# Substitutions in a minibinder against a YlzJ-like protein

Target, a YlzJ-like protein from Bacillota: MIHYSVVPADMVFYDPTLPQPEYREAVVEGVPMLVEQVGLHDTRIVRLLSMDPAHYLDPRFQPGSRL

Starting design, a 79-residue minibinder: SSSSHSSSAEVARIRAAARELAETMIEMLAEMGLKATVEEAASYVSKTLRERAGLSPEKIKIFVDAFAERYEEIQAERG

The predicted pose of the binder on its target:
């Protein structure tokens, strides 16, 4: 069996049985988003989960911003 | 002069925001069992930006154009 050698890289990097993904959903000032905990007090915005274009232009909610 | 109305960094940021919204909107509509044409989606985005973001008409156009481009790309990939 050699099929694992052709598995897309994204399938190799995550295991749905492990809660290792650092991404979690959060709501900040009413704006839903994915965030990542990169340190004890260091949470970063990964991406927004909003249909409101104004949220994507708000400097407080830019991807990569620290909460 | 036509290429320097806004800084290149600001234009890039607006385009990235627009593309991110397009990806998210298509995903959310699909989860709800809904479809919207690129024209319907772009109209909603344009109207909302005029009402809420305080962007100049030029920047709204930059956003809407990048949004529509990405939206259509995703629709073609899913077709």

The target site runs from a strand (Arg47, Leu48) through a loop (Leu49 to Asp52) into a helix (Pro53, Ala54, Tyr56, Leu57). The binder meets it with three helices and the loop after helix 2. Both chains have a Leu49. Outcomes are scored from the interfaces of predicted structures, so both are computed rather than measured.

## Step 1: Met28Phe and Leu49Tyr

Met28Phe in binder helix 1 and Leu49Tyr in helix 2 are together expected to reduce affinity relative to the starting design, which remains the running best. Phe28 contacts target Met51, as methionine does. Tyr49 keeps the contact with target Pro53, hydrogen-bonds to its backbone and reaches Ala54 and Leu57. However, binder Leu21 and Leu29 both lose target Met51. The larger rings may disturb neighboring packing, though neither is tested alone.

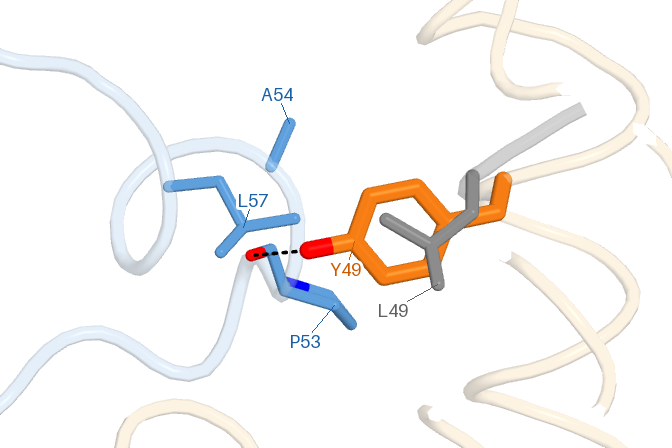
Leu49Tyr near target Pro53, Ala54 and Leu57, with the old side chain in gray, the new one in orange and target residues in blue. Only one of the repeated predictions is pictured each time, with dashes for its possible hydrogen bonds; the description keeps to bonds found in a majority of the models.

## Step 2: Met28Leu

Met28Leu in helix 1 is predicted to be beneficial and is carried forward in the running best. Methionine contacts only target Met51, whereas leucine also reaches target Leu49. A compact, branched hydrophobic side chain plausibly fits this nonpolar stretch of loop better than a long, flexible one.

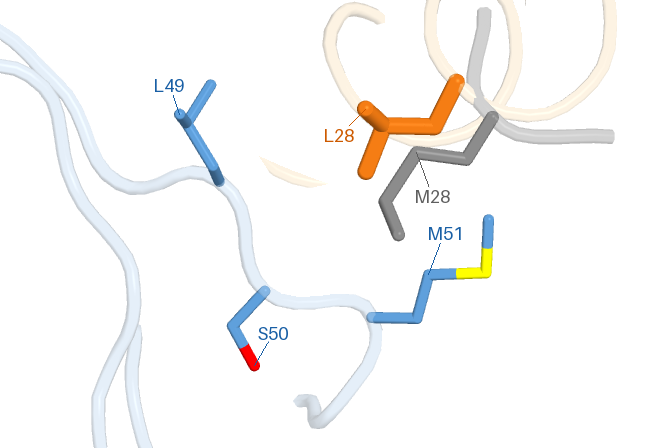
Met28Leu beside target Leu49, Ser50 and Met51.

## Step 3: Leu21Gln and Leu55Asp

Leu21Gln in helix 1 and Leu55Asp in the binder loop give a predicted loss. Gln21 stays against target Pro53 and Tyr56 but trades leucine's nonpolar contact with Met51 for a hydrogen bond to its backbone. Asp55 only grazes target Leu57, against which Leu55 rests. Binder Glu20 gains a hydrogen bond to the target Leu48 backbone, but the new bonds probably do not repay the cost of placing polar groups against a hydrophobic surface.

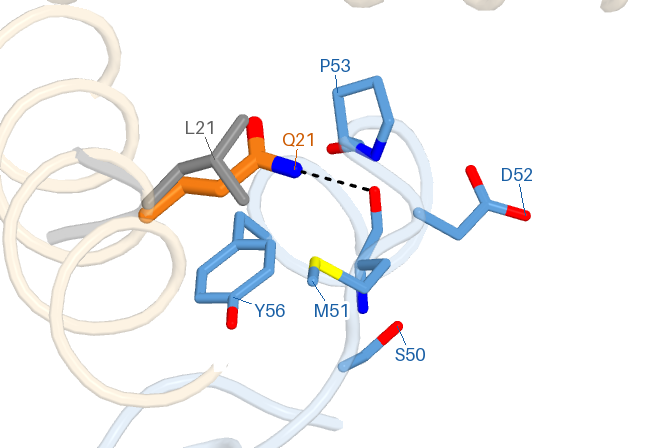
Leu21Gln among target Met51, Pro53, Tyr56 and their neighbors.

## Step 4: Ala17Leu and Phe63Val

With Ala17Leu in helix 1 and Phe63Val in helix 3, the design is inferior to the running best by the score. Leu17 retains alanine's contacts with target Tyr56 and Leu57 and adds Gln62. Val63 makes no lasting contact, giving up the ring's packing against target Pro53 and Leu57. Uncovering that patch is a plausible cause, although Leu17 may also contribute.

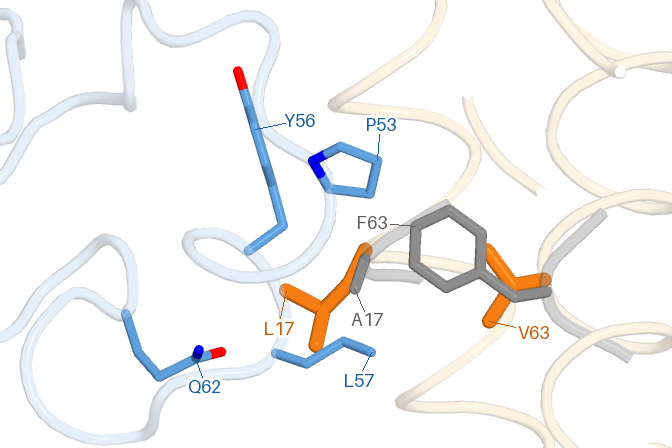
Ala17Leu and Phe63Val with target Pro53, Tyr56, Leu57 and Gln62.

## Step 5: Leu28Tyr

Leu28Tyr in helix 1 is predicted to be deleterious. Tyrosine keeps target Met51 but not target Leu49. Binder Met25 gains contact with Met51 while binder Leu29 loses it, and binder Thr24 loses its hydrogen bond to target Arg47. Leu29 also disengages in the Phe28 design, which suggests that an aromatic ring is too bulky here.

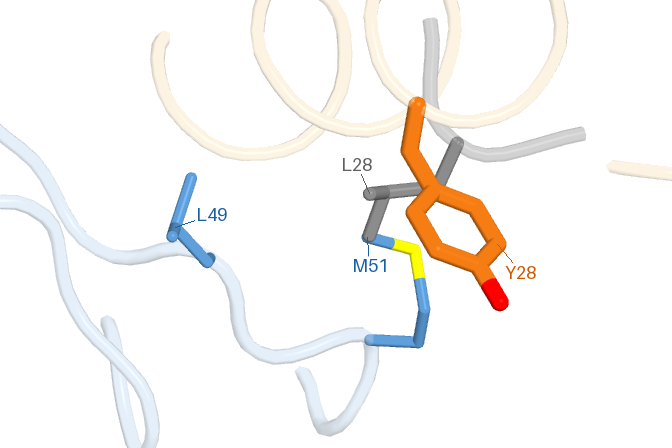
Leu28Tyr beside target Leu49 and Met51.

## Step 6: Glu27Lys and Leu28Glu

A predicted loss follows from pairing Glu27Lys with Leu28Glu in helix 1. Glu27 forms a salt bridge with target Arg47, whereas lysine puts a like charge beside it. Glu28 makes only glancing contact with target Leu49 and Met51, and the bond from binder Thr24 to Arg47 disappears. Charge repulsion and poorer hydrophobic packing could each account for the result.

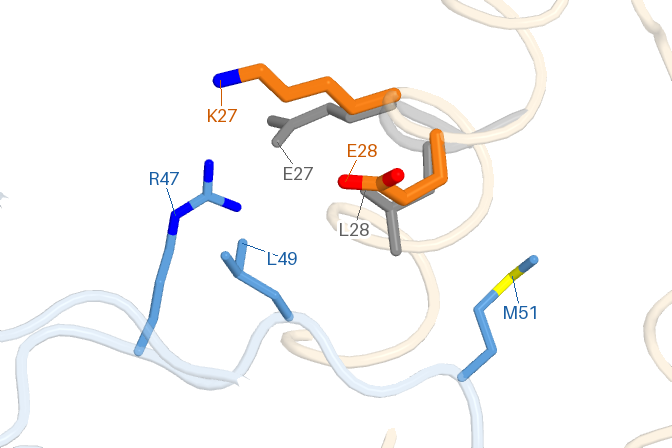
Glu27Lys and Leu28Glu with target Arg47, Leu49 and Met51.

## Step 7: Tyr44Asp and Leu49Ile

The helix 2 substitutions Tyr44Asp and Leu49Ile are expected to reduce affinity. Tyr44 hydrogen-bonds to the backbone of target Met51, while the much shorter aspartate has no stable target partner. Ile49 contacts target Pro53 as leucine does, but binder Val45 no longer does so. Losing tyrosine's reach is the more evident explanation, though isoleucine's different branching could also shift the packing.

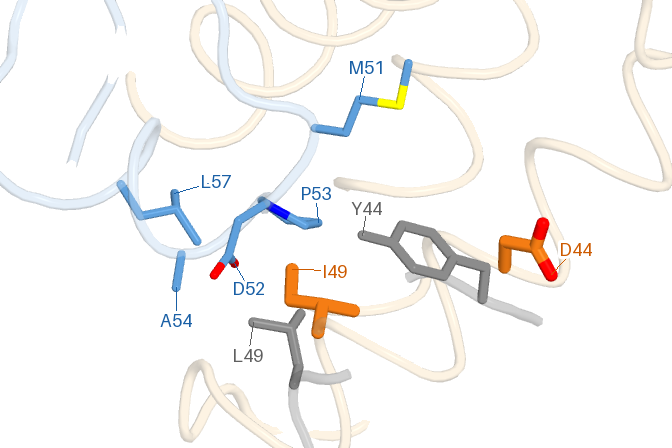
Tyr44Asp and Leu49Ile near target Met51, Asp52, Pro53, Ala54 and Leu57.

## Step 8: Arg52Glu and Tyr71Phe

Arg52Glu in the binder loop and Tyr71Phe in helix 3 are predicted to be neutral and are not kept. Arg52 forms a salt bridge with target Asp52 and contacts Ala54; glutamate loses both and brings a negative charge close to the aspartate. Neither ring at binder position 71 engages the target consistently. Tolerance of the charge reversal suggests that this salt bridge contributes little.

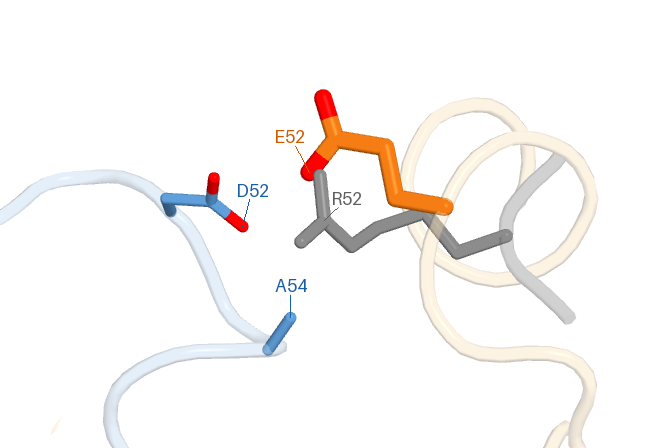
Arg52Glu near target Asp52 and Ala54.

## Step 9: Thr24Asn

By the score, Thr24Asn in helix 1 is inferior to the running best. Threonine hydrogen-bonds to target Arg47 and lies against target Leu49. Asparagine instead bonds to the target's Leu48 backbone and to Tyr56, against which it also packs. Threonine may suit this spot because it offers both a hydroxyl for the arginine and a methyl group for the leucine.

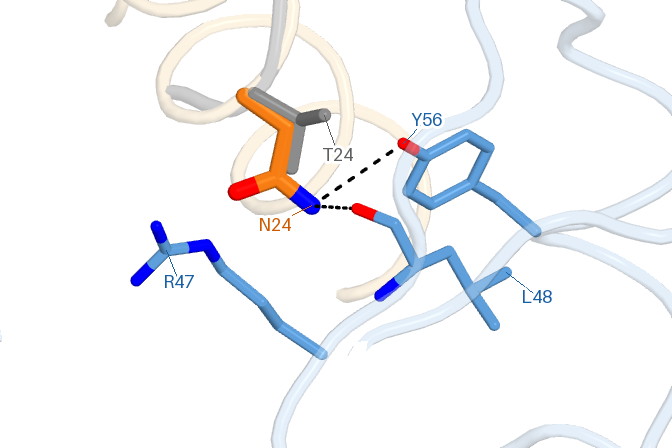
Thr24Asn with target Arg47, Leu48 and Tyr56, the old binder superimposed on the new pose.

## Step 10: Glu27Asp and Arg52Val

Glu27Asp in helix 1 and Arg52Val in the binder loop are together expected to enhance affinity, and both join Leu28 in the running best. Asp27 preserves the salt bridge to target Arg47, and binder Glu23 gains a backbone hydrogen bond to that arginine. Val52 gives up the salt bridge with target Asp52 and only brushes Ala54. The shorter acid may hold Arg47 closer to helix 1, but the credit cannot be divided between the substitutions.

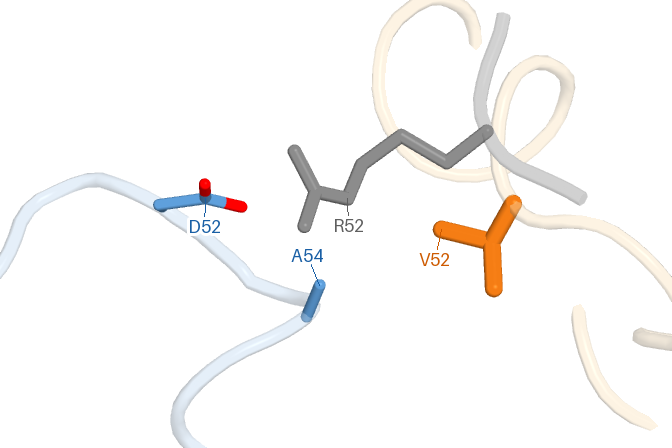
Arg52Val near target Asp52 and Ala54.

## Step 11: Lys61Glu

Lys61Glu in helix 3 leaves predicted affinity about the same and is not adopted. Neither side chain has a steady partner on the target, which probably explains why the charge matters little. Contact between binder Leu28 and target Leu49, absent from the model of the running best, reappears without evident benefit.

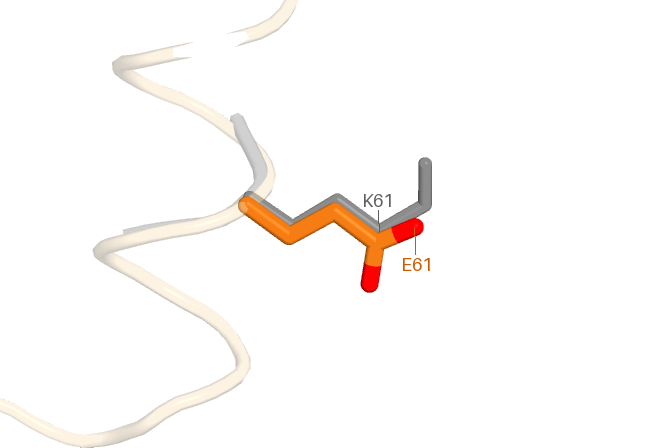
Lys61Glu, with no target residue near enough to show.

## Step 12: Thr24Asn and Met25Ile

Combining Thr24Asn and Met25Ile in helix 1 produces a large predicted loss. In the running best, Thr24 bonds to target Arg47 and the Leu48 backbone and contacts target Leu49. Asn24 keeps only the Leu48 bond and adds one to Tyr56, while binder Glu23 loses its bond to Arg47. Ile25 packs against target Met51, which methionine scarcely reaches. Weaker anchoring of Arg47 fits step 9; the greater loss here could reflect Ile25 or the changed background.

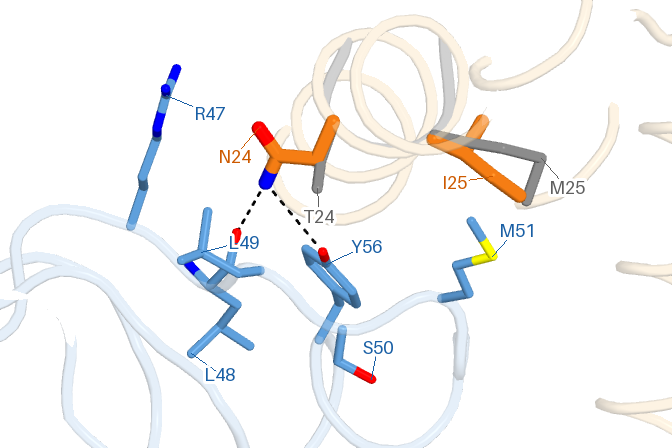
Thr24Asn and Met25Ile with target Arg47 through Met51, and Tyr56.

## Step 13: Ala17Phe and Leu29Ile

Ala17Phe and Leu29Ile, both in helix 1, are predicted to be strongly deleterious. Phe17 extends alanine's contact with target Tyr56 to Leu57 and Gln62, while Ile29 retains little of leucine's contact with target Met51. The ring may crowd the interface, or the packing around Met51 may loosen. The contacts alone do not explain the size of the loss.

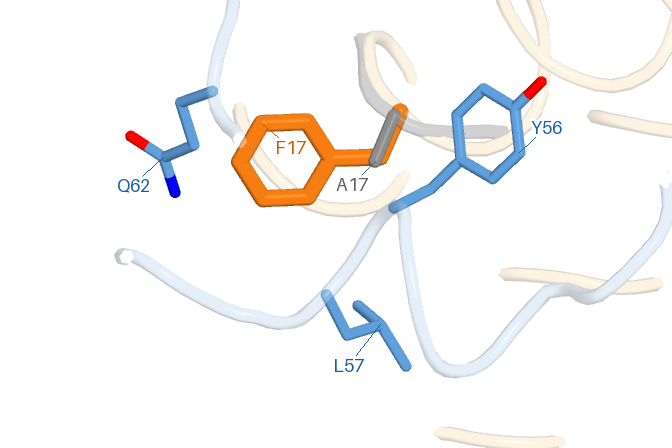
Ala17Phe beside target Tyr56, Leu57 and Gln62.

## Step 14: Ala53Val

Ala53Val in the binder loop is predicted to be neutral, so the running best stands. Neither alanine nor valine makes persistent contact with the target, so the added nonpolar bulk presumably has nothing to cover. As in step 11, binder Leu28 regains target Leu49 with no clear effect.

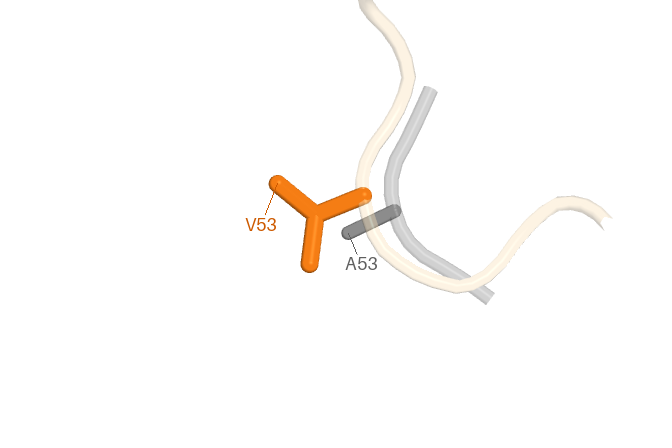
Ala53Val, with no target residue close enough to draw.

## Step 15: Ala17Leu and Tyr44Met

Ala17Leu in helix 1 with Tyr44Met in helix 2 is expected to reduce affinity. Leu17 contacts target Tyr56, as alanine does. Met44 lacks tyrosine's hydroxyl and loses the bond to the target Met51 backbone. Binder Phe63 gains target Tyr56, but binder Glu23 loses its bond to Arg47. Together with step 7, this suggests a role for Tyr44, although neither step isolates it.

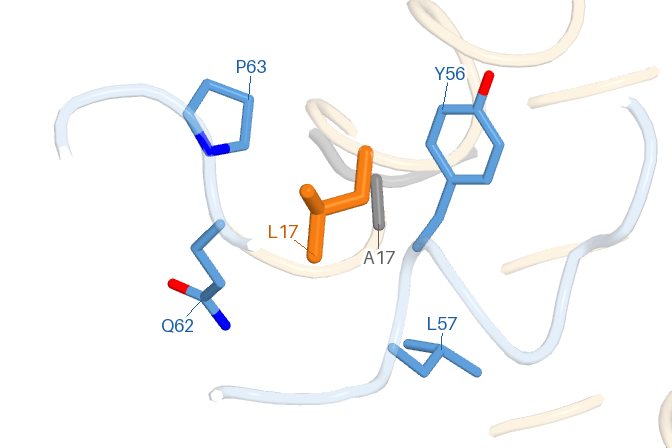
Ala17Leu near target Tyr56, Leu57, Gln62 and Pro63.

## Step 16: Asp27Arg and Leu49Phe

The design with Asp27Arg in helix 1 and Leu49Phe in helix 2 is far inferior by the score. Arg27 replaces the salt bridge to target Arg47 with a like charge, and binder Glu23 and Thr24 both lose their bonds to that residue. Phe49 keeps target Pro53 and adds Leu57. Disruption around Arg47 is the likelier cause, echoing Lys27 in step 6, though the ring may carry its own cost.

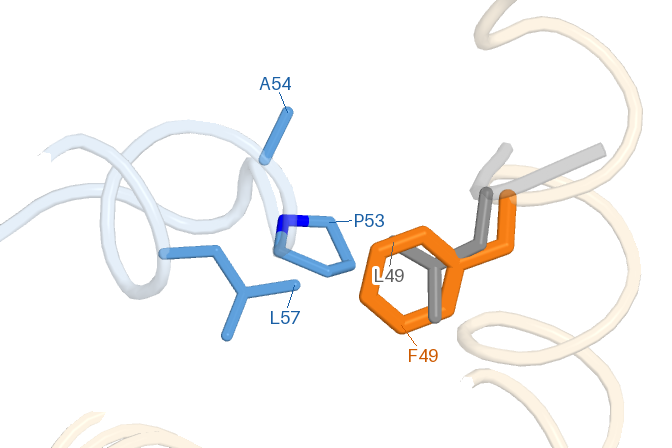
Binder Leu49Phe beside target Pro53, Ala54 and Leu57.

## Step 17: Leu28Ala

Leu28Ala in helix 1 gives a predicted loss. Alanine still contacts target Met51, and binder Met25 joins it, but binder Leu29 loses that contact and Glu23 loses its bond to target Arg47. Since both smaller and larger replacements fare worse, leucine's size and shape appear to help seat the neighboring residues.

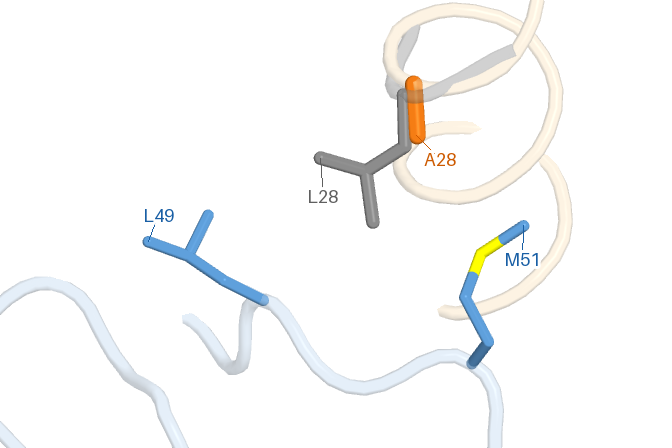
Leu28Ala beside target Leu49 and Met51.

## The final design: Met28Leu, Glu27Asp and Arg52Val

The overall best carries the substitutions from steps 2 and 10. It is superior to the start by the score, and its interface is predicted with confidence.

Final sequence: SSSSHSSSAEVARIRAAARELAETMIDLLAEMGLKATVEEAASYVSKTLREVAGLSPEKIKIFVDAFAERYEEIQAERG

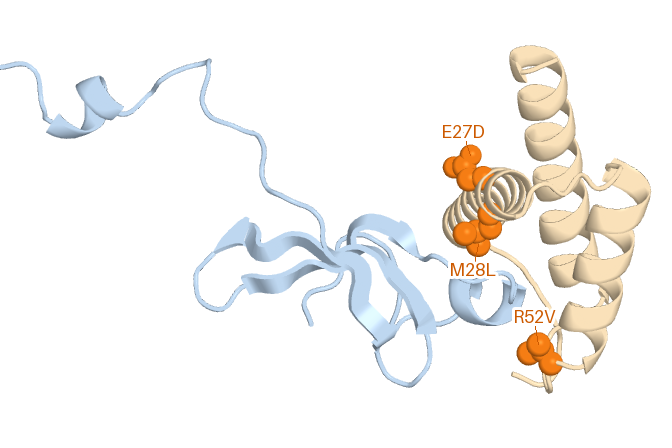
The final complex, with the target in pale blue, the binder in pale orange and the side chains changed by Met28Leu, Glu27Asp and Arg52Val as orange spheres.

## What this target wants from a binder

The predictions favor well-fitted hydrophobic cover over target Met51, Pro53, Tyr56 and Leu57. Binder Leu21, Leu28 and Leu29 surround Met51, while binder Ala17, Leu21, Val45, Thr48, Leu49, Leu55 and Phe63 meet the target helix. The evidence is clearest at binder position 28, where leucine outranks methionine, tyrosine and alanine in single substitutions.

Around target Arg47, they favor threonine at binder position 24 and an acid at 27, with Asp27 alongside Val52 the best combination tried. Paired substitutions also support keeping binder Tyr44, which reaches the target Met51 backbone. The salt bridge to target Asp52 appears dispensable, and the changes tried at binder positions 53, 61 and 71 make little difference.

The predictions disfavor designs with a positive charge at binder position 27, asparagine at 24, an aromatic ring at 28 or polar replacements for the interface leucines. Every design with more bulk at 17 or 49, or less at 63, also fares worse, though always with a second substitution present. New contacts are often accompanied by lost ones, so the favored approach is to preserve the packing around Met51 and the bonds to Arg47 before reaching for more.